# Designing a minibinder against a protein tyrosine phosphatase

The target is a protein tyrosine phosphatase: MVHVLFVCLGNICRSPTAQGVFTKMVEEEGLSHLIAIDSAGTHAYHRGEPPDSRAQSAAARRQVDLSGLRARVFTAEDFERFDYVLAMDRENHAHLEAICPDHHRAKLRLFLEFAPHLEVDEVPDPYYGGTAGFDRVLDLIEEASRGLIEEIRRNHLR

The starting binder: SERERRRQELIDGIIFNSDKYNEAAERVKTGKSTGKLKEKDILKLEFIPNHINELVIKYKKLFL

The predicted pose of the binder on its target:
């Protein structure tokens, strides 16, 4: 079983969207029995909240249902539990890096590393933007999710 | 306790967003003088106060 964790600041916009999109893609690829997926936030002030309604609306237009997800806080235990700990931006990455054990450093990566052709390496925070911001987040997440599936097939599924 | 944990989480969130506002304000000030003003920082100045107010309202609802 390959365990994938998506991490953003509040776990209400970017990381639950990534979880939902990647879950759907894994299901479409027939890999649900091999890949376990979760998301978490670097900060706690949204803990227990559902995803932002704008994020849910944008995902729903692409047939991705986020409504069952609830925000949780990342802990150092997650570095033991997950094979991939994928930060949405450099601020998320720096926060996680500060608490990452040396022997788990290879697990911590920027999510957009799996879509290098996009020439951007961060998923922008859409919290203060309009609906176009949430659609851009979805576009980036979909592309990186395709690359992540190929990474997992190549390196973990034989 | 669970109640005290939630109280502290909200307080920490208010402080964090206040710090993010001040950081964005400093970057906007610097960006105006260097010509490298970023739209994301302007948006933070515009909308972080609303986000802080939402957290304060939530705090009052749960702990008043």
């Amino acid at each position: 079983m390959v365990h994938v964790l998506f991490v953003c600041l509040g776990n209400i916009c970017r990381s639950p969207t990534a979880q939902g999109v990647f879950t759907k893609m894994v299901e479409e690829e027939g890999l649900s029995h091999l890949i376990a997926i979760d998301s978490a936030g670097t900060h706690a002030y949204h803990r227990g909240e559902p995803p932002d309604s704008r994020a849910q609306s944008a995902a729903a237009r692409r047939q991705v249902d986020l409504s069952g997800l609830r925000a949780r806080v990342f802990t150092a235990e997650d570095f033991e539990r997950f094979d991939y700990v994928l930060a949405m931006d450099r601020e998320n990455h720096a926060h996680l890096e500060a608490i990452c054990p040396d022997h788990h450093r290879a697990k911590l990566r920027l999510f957009l590393e799996f879509a290098p052709h996009l020439e951007v390496d961060e998923v922008p925070d859409p919290y203060y933007g309009g609906t176009a911001g949430f659609d851009r987040v979805l576009d980036l997440i979909e592309e990186a999710s395709r690359g992540l599936i190929e990474e997992i097939r190549r390196n973990h599924l034989r | 306790s669970e109640r005290e944990r939630r109280r502290q989480e909200l307080i920490d969130g208010i402080i964090f967003n206040s710090d993010k506002y001040n950081e964005a304000a400093e970057r906007v000030k610097t960006g105006k003088s260097t010509g490298k003003l970023k739209e994301k920082d302007i948006l933070k100045l515009e909308f972080i106060p609303n986000h802080i107010n939402e957290l304060v309202i939530k705090y009052k609802k749960l702990f008043l």

All structures and binding changes here come from a computer model's assessment of predicted interfaces, not from measurement.

## Candidate 1

Q: The binder changes E to Q at position 9, F to L at 16, L to F at 43 and F to S at 47. On the target, E9 contacts A44 and R47, F16 contacts L9, H43 and Y45, and F47 meets Y128, which L43 grazes. Is this candidate predicted to hold on as well as before?

A: No, less well. The model cannot place it reliably. Losing a salt bridge and two interface rings may be responsible.

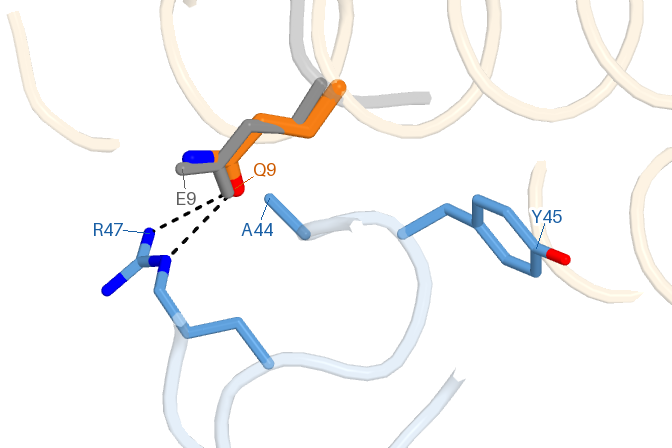
E to Q at position 9, with the old side chain gray, the new one orange, and target A44, Y45 and R47 blue. In every panel, a dashed line is a polar contact in that particular model; the discussion ignores those that don't recur across predictions.

## Candidate 2

Q: Binder E2 forms a salt bridge with target R47. Would E to D at position 2 make predicted binding weaker or stronger?

A: Probably neither. D2 finds no lasting partner, suggesting that this bridge matters little here. The starting design stays.

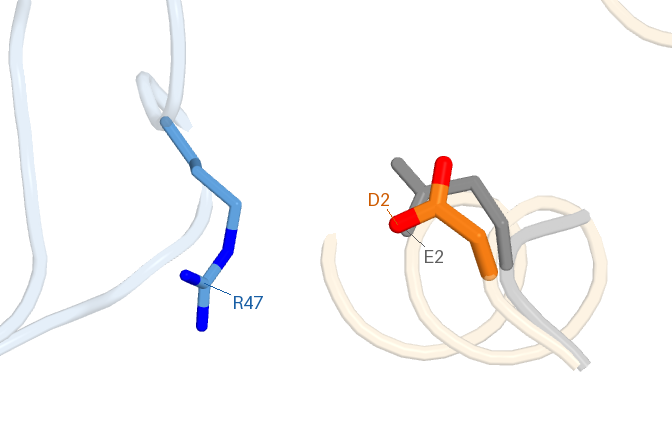
E to D at position 2, with target R47.

## Candidate 3

Q: Binder R6 sits near the target's similarly charged R47, while binder F47 rests against target Y128. Is the predicted effect on affinity of R to Q at position 6 and F to L at 47 positive, negative or null?

A: Negative, and no dependable pose emerges. Removing a repulsion would ordinarily help, so the lost ring is the likelier culprit, though neither replacement is tested alone.

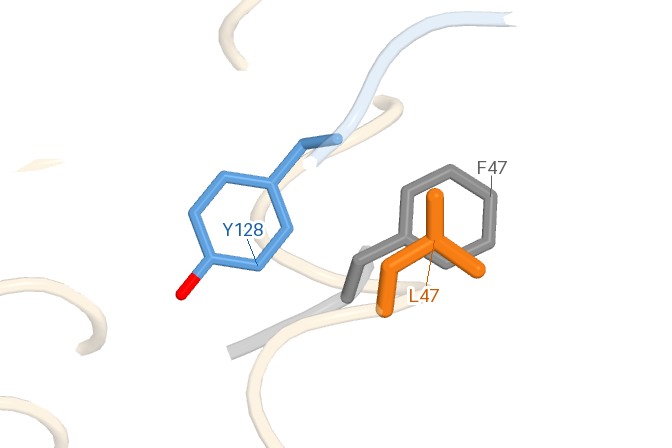
F to L at position 47, with target Y128.

## Candidate 4

Q: Binder R5 lies near target R47, and binder I48 touches target Y128. With R to P at position 5 and I to L at 48, which better describes the modelled binder, stronger or weaker?

A: Neither; it is about equivalent and is not kept. P5 has no stable contact, L48 still meets target Y128, and binder L43 and H51 gain packing against target G129 and H46, respectively. Relieved repulsion might offset proline's cost to the first helix.

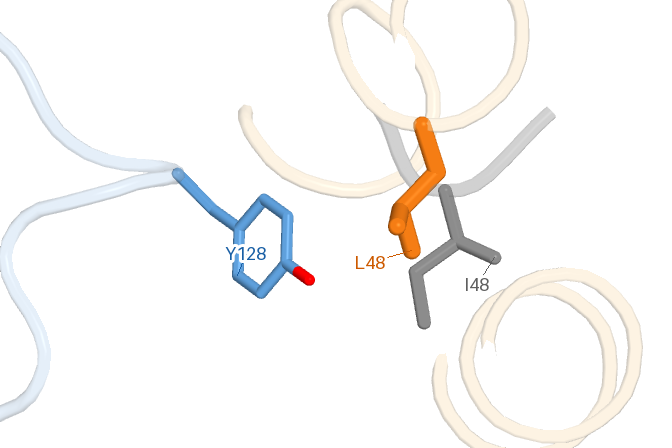
I to L at position 48, with target Y128.

## Candidate 5

Q: K20, on the binder's first helix, forms a salt bridge with target E91. Can you tell me whether K to R at position 20 is expected to make it bind less or more avidly?

A: More avidly, making this the best design so far. R20 keeps the bridge and packs against target L9 and E91. New bridges join binder R6, K40 and K44 to target E49, E122 and E91, respectively. Arginine's longer reach and broad, flat tip probably let it supply both charge and packing.

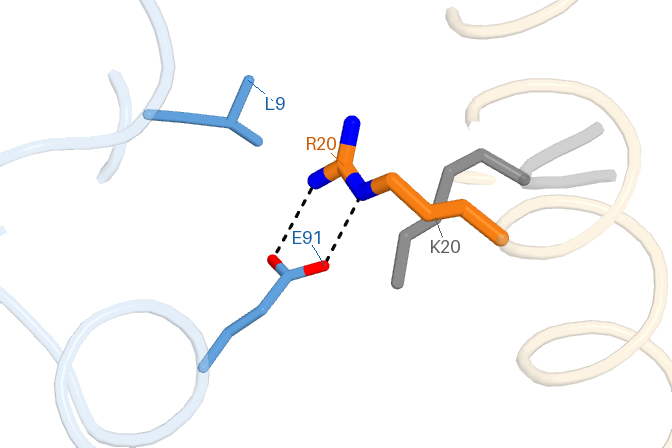
K to R at position 20, with target L9 and E91.

## Candidate 6

Q: Binder L10 grazes target Y45. H51, on the second helix, lies against target Y45, Y127 and Y128 and hydrogen-bonds to H46. After L to M at position 10 and H to Q at 51, does the modelled binder hold on as well?

A: Yes, even better, and both replacements carry forward. M10 still only brushes Y45. Q51 hydrogen-bonds to target D125 and joins binder F47 and N50 against Y127, while binder L43 reaches Y128. A flexible amide may let the helix settle against these tyrosines more easily than a ring does.

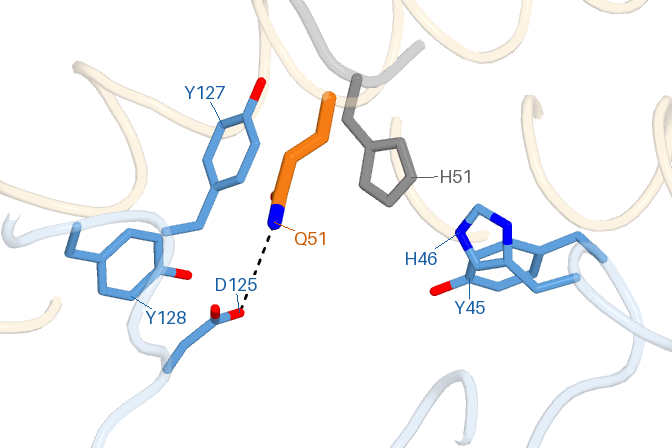
H to Q at position 51, with target Y45, H46, D125, Y127 and Y128.

## Candidate 7

Q: Binder E9 contacts target A44 and pairs with R47; binder F47 touches target Y127 and Y128. Will E to W at position 9 and F to L at 47 worsen predicted binding?

A: Yes, greatly, leaving no trustworthy pose. Bulky tryptophan cannot replace the salt bridge, and leucine probably covers the tyrosines less well.

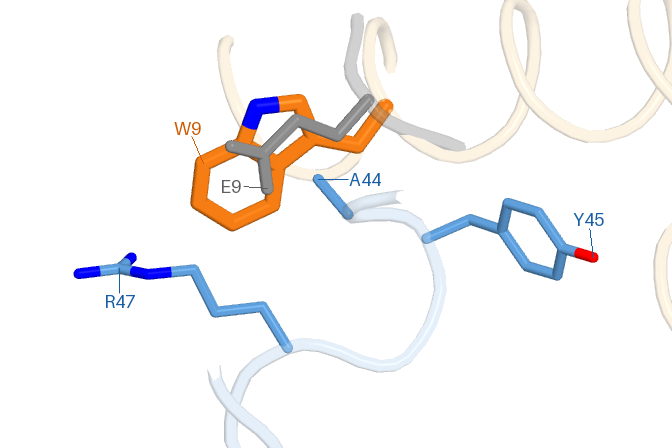
E to W at position 9, with target A44, Y45 and R47.

## Candidate 8

Q: Binder E9 pairs with target R47, and binder F16 nestles among target L9, H43, Y45 and H95. Would E to S at position 9 and F to R at 16 make computed binding weaker or stronger?

A: Much weaker, most likely, and its placement is uncertain. Serine gives up the negative charge, while arginine plausibly puts a positive one where a ring fits better.

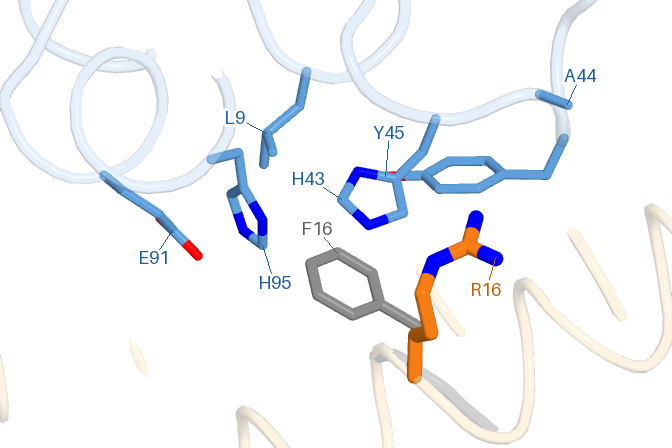
F to R at position 16, overlaid on the earlier pose, with target L9, H43, Y45 and H95.

## Candidate 9

Q: The binder changes E to D at position 2, R to N at 5, F to Y at 16 and D to K at 19. E2 and D19 currently lack stable partners, R5 presses against target R47, and F16 meets target L9, H43, Y45 and H95. Is the predicted effect on affinity positive, negative or null?

A: Positive, and all four are kept. D2 pairs with target R47, N5 only skims it, Y16 retains target L9 and H43, and K19 stays free. Binder R6 trades its bridge to E49 for contact with R47, and binder R20 hydrogen-bonds to Y128. Better charge pairing around R47 may help, but no single replacement can be credited.

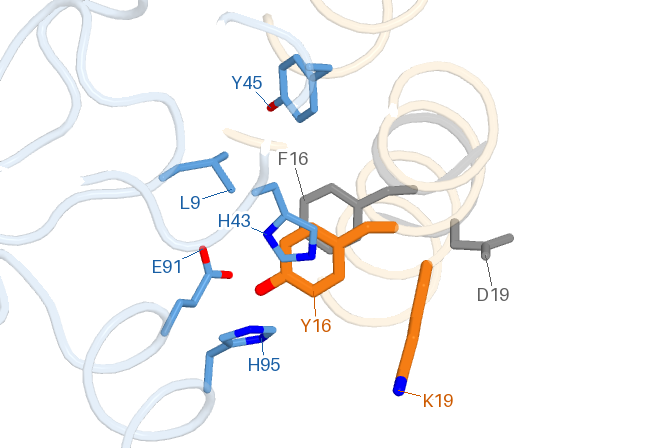
F to Y at position 16 and D to K at 19, with target L9, H43, Y45, E91 and H95.

## Candidate 10

Q: Binder D2 and R6 contact target R47, K44 contacts target E91 and Y128, and K58 contacts target E49 and the Y45 backbone. With D to N at position 2, R to Y at 6, K to Y at 44 and K to N at 58, should we expect a stronger binder or a weaker one?

A: A far weaker one in the model, with no settled pose. Removing salt bridges at several sites together is the likely cause.

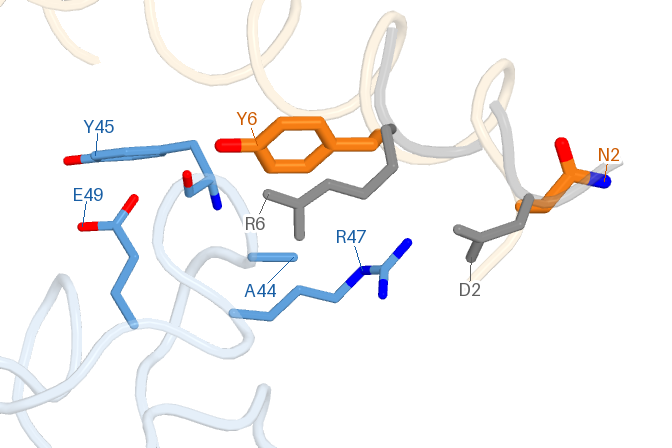
R to Y at position 6 and D to N at 2, overlaid on the earlier pose, with target A44, Y45, R47 and E49.

## Candidate 11

Q: Binder R27 just reaches target E91, and binder Q51 engages target D125 and Y127. With R to L at position 27 and Q to H at 51, would you predict that it binds less or more avidly?

A: Less avidly, by the model. L27 has no lasting contact. H51 engages target Y45 and Y128 instead, and binder E54 gains a hydrogen bond to Y128. However, binder R20 and K44 lose Y128, and F47 loses Y127. The returning ring may disturb neighbouring contacts.

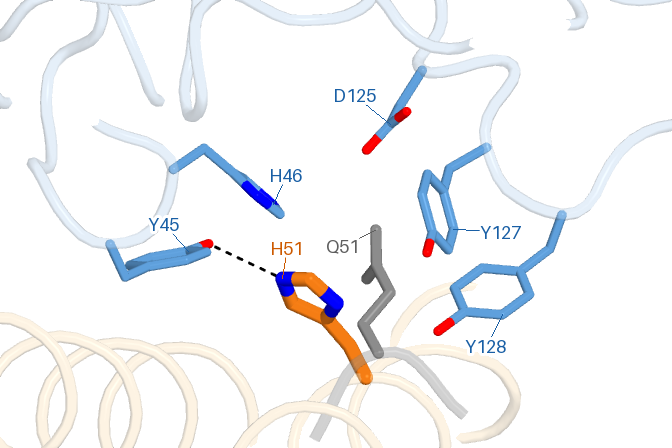
Q to H at position 51, with target Y45, H46, D125, Y127 and Y128.

## Candidate 12

Q: Binder N50 and Q51 both touch target Y127, and Q51 hydrogen-bonds to target D125. After N to L at position 50 and Q to A at 51, is the predicted hold as good as before?

A: Yes, better still, giving a new best design so far. L50 and A51 both lie against target Y128. Binder E54 hydrogen-bonds to that tyrosine, and binder R27 pairs with target E91. Small alanine beside nonpolar leucine plausibly makes a snug seat for Y128. The R20, K44 and F47 contacts lost in candidate 11 vanish here too, so those losses alone cannot explain that result.

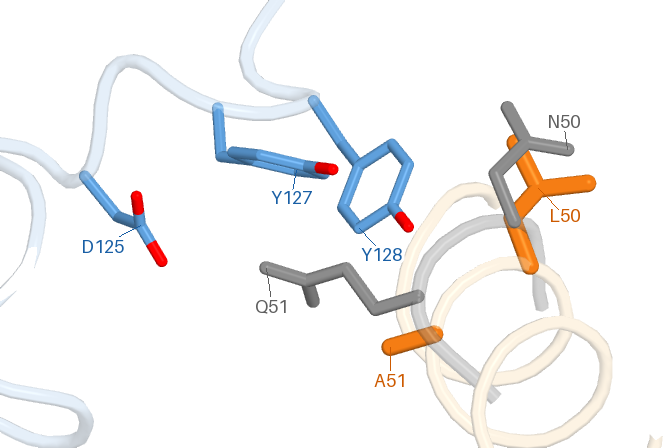
Q to A at position 51 and N to L at 50, with target D125, Y127 and Y128.

## Candidate 13

Q: Binder L50 and E54 touch target Y128, and E54 hydrogen-bonds to both Y127 and Y128. Are L to I at position 50 and E to V at 54 going to worsen computed binding?

A: Yes. Neither new residue keeps a steady contact. Valine's side chain cannot hydrogen-bond, and branching near the backbone may suit this helix poorly.

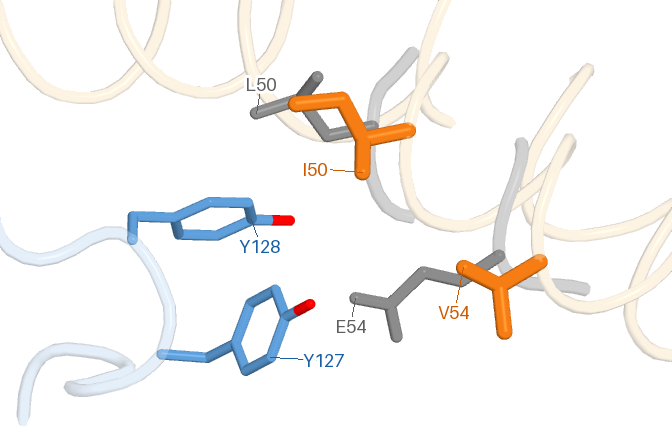
E to V at position 54 and L to I at 50, with target Y127 and Y128.

## Candidate 14

Q: Binder A51 supports target Y128, while binder E54 bonds to Y127 and Y128. Would A to G at position 51 and E to S at 54 make modelled binding weaker or stronger?

A: Far weaker, most likely, without a reliable pose. Glycine probably loosens the helix and removes packing, and serine may be too short to reach the tyrosines.

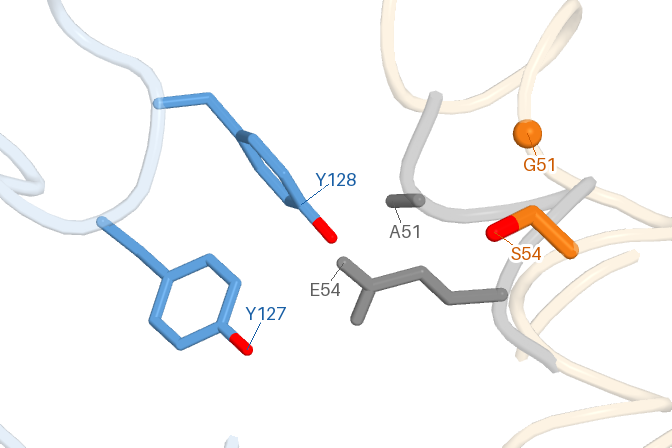
E to S at position 54 and A to G at 51, overlaid on the earlier pose, with target Y127 and Y128.

## Candidate 15

Q: Binder E9 pairs with target R47, and binder F47, L50 and E54 surround target Y128. Take E to H at position 9, F to Y at 47, L to F at 50 and E to M at 54. Is the expected effect on affinity positive, negative or null?

A: Strongly negative, and the model finds no convincing arrangement. Both acids are gone, and the larger side chains may crowd Y128.

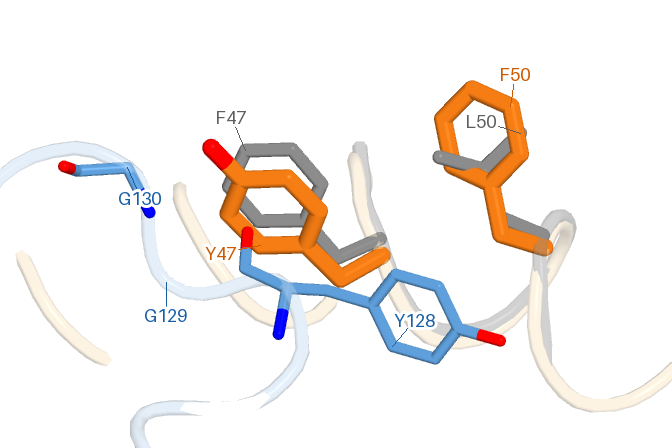
F to Y at position 47 and L to F at 50, overlaid on the earlier pose, with target Y128, G129 and G130.

## Candidate 16

Q: Binder Y16 rests on target L9 and H43, and binder R20 pairs with target E91. Do Y to Q at position 16 and R to E at 20 give a stronger predicted binder or a weaker one?

A: A much weaker one, which cannot be placed with confidence. The ring's packing is presumably lost, and E20 would likely repel E91.

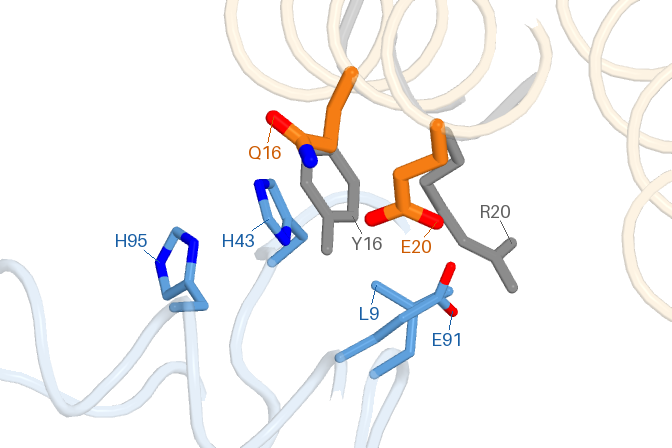
Y to Q at position 16 and R to E at 20, overlaid on the earlier pose, with target L9, H43, E91 and H95.

## What the target wants

Candidate 12 is the best overall, building on candidates 5, 6 and 9, and is predicted to bind far better than the start.

Its sequence: SDRENRRQEMIDGIIYNSKRYNEAAERVKTGKSTGKLKEKDILKLEFIPLAINELVIKYKKLFL

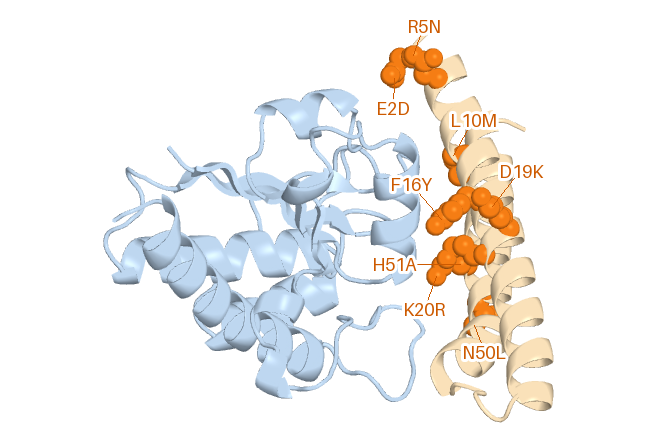
The final complex, with the target pale blue, the binder pale orange and side chains that differ from the start as orange spheres.

On the binder's first helix, the predictions favor an acid at position 9 facing target R47, an aromatic ring at 16 against target L9 and H43, and arginine at 20 beside target E91. That arginine is the only gain traced to a single replacement.

On the second helix, they favor a cradle for target Y128: phenylalanine at 47, leucine at 50, small alanine at 51, and glutamate at 54, which also hydrogen-bonds to Y127. Around it, binder R27 and K44 pair with target E91, K40 with target E122, and K58 with target E49. Binder N17 and L55 contact target Y45 but are never varied.

The predictions disfavor stripping away several salt bridges, placing an acid at 20, removing the rings at 16 or 47, restoring histidine at 51, and replacing the glutamates at 9 or 54. These warnings come from combined replacements, so each position's share remains an inference.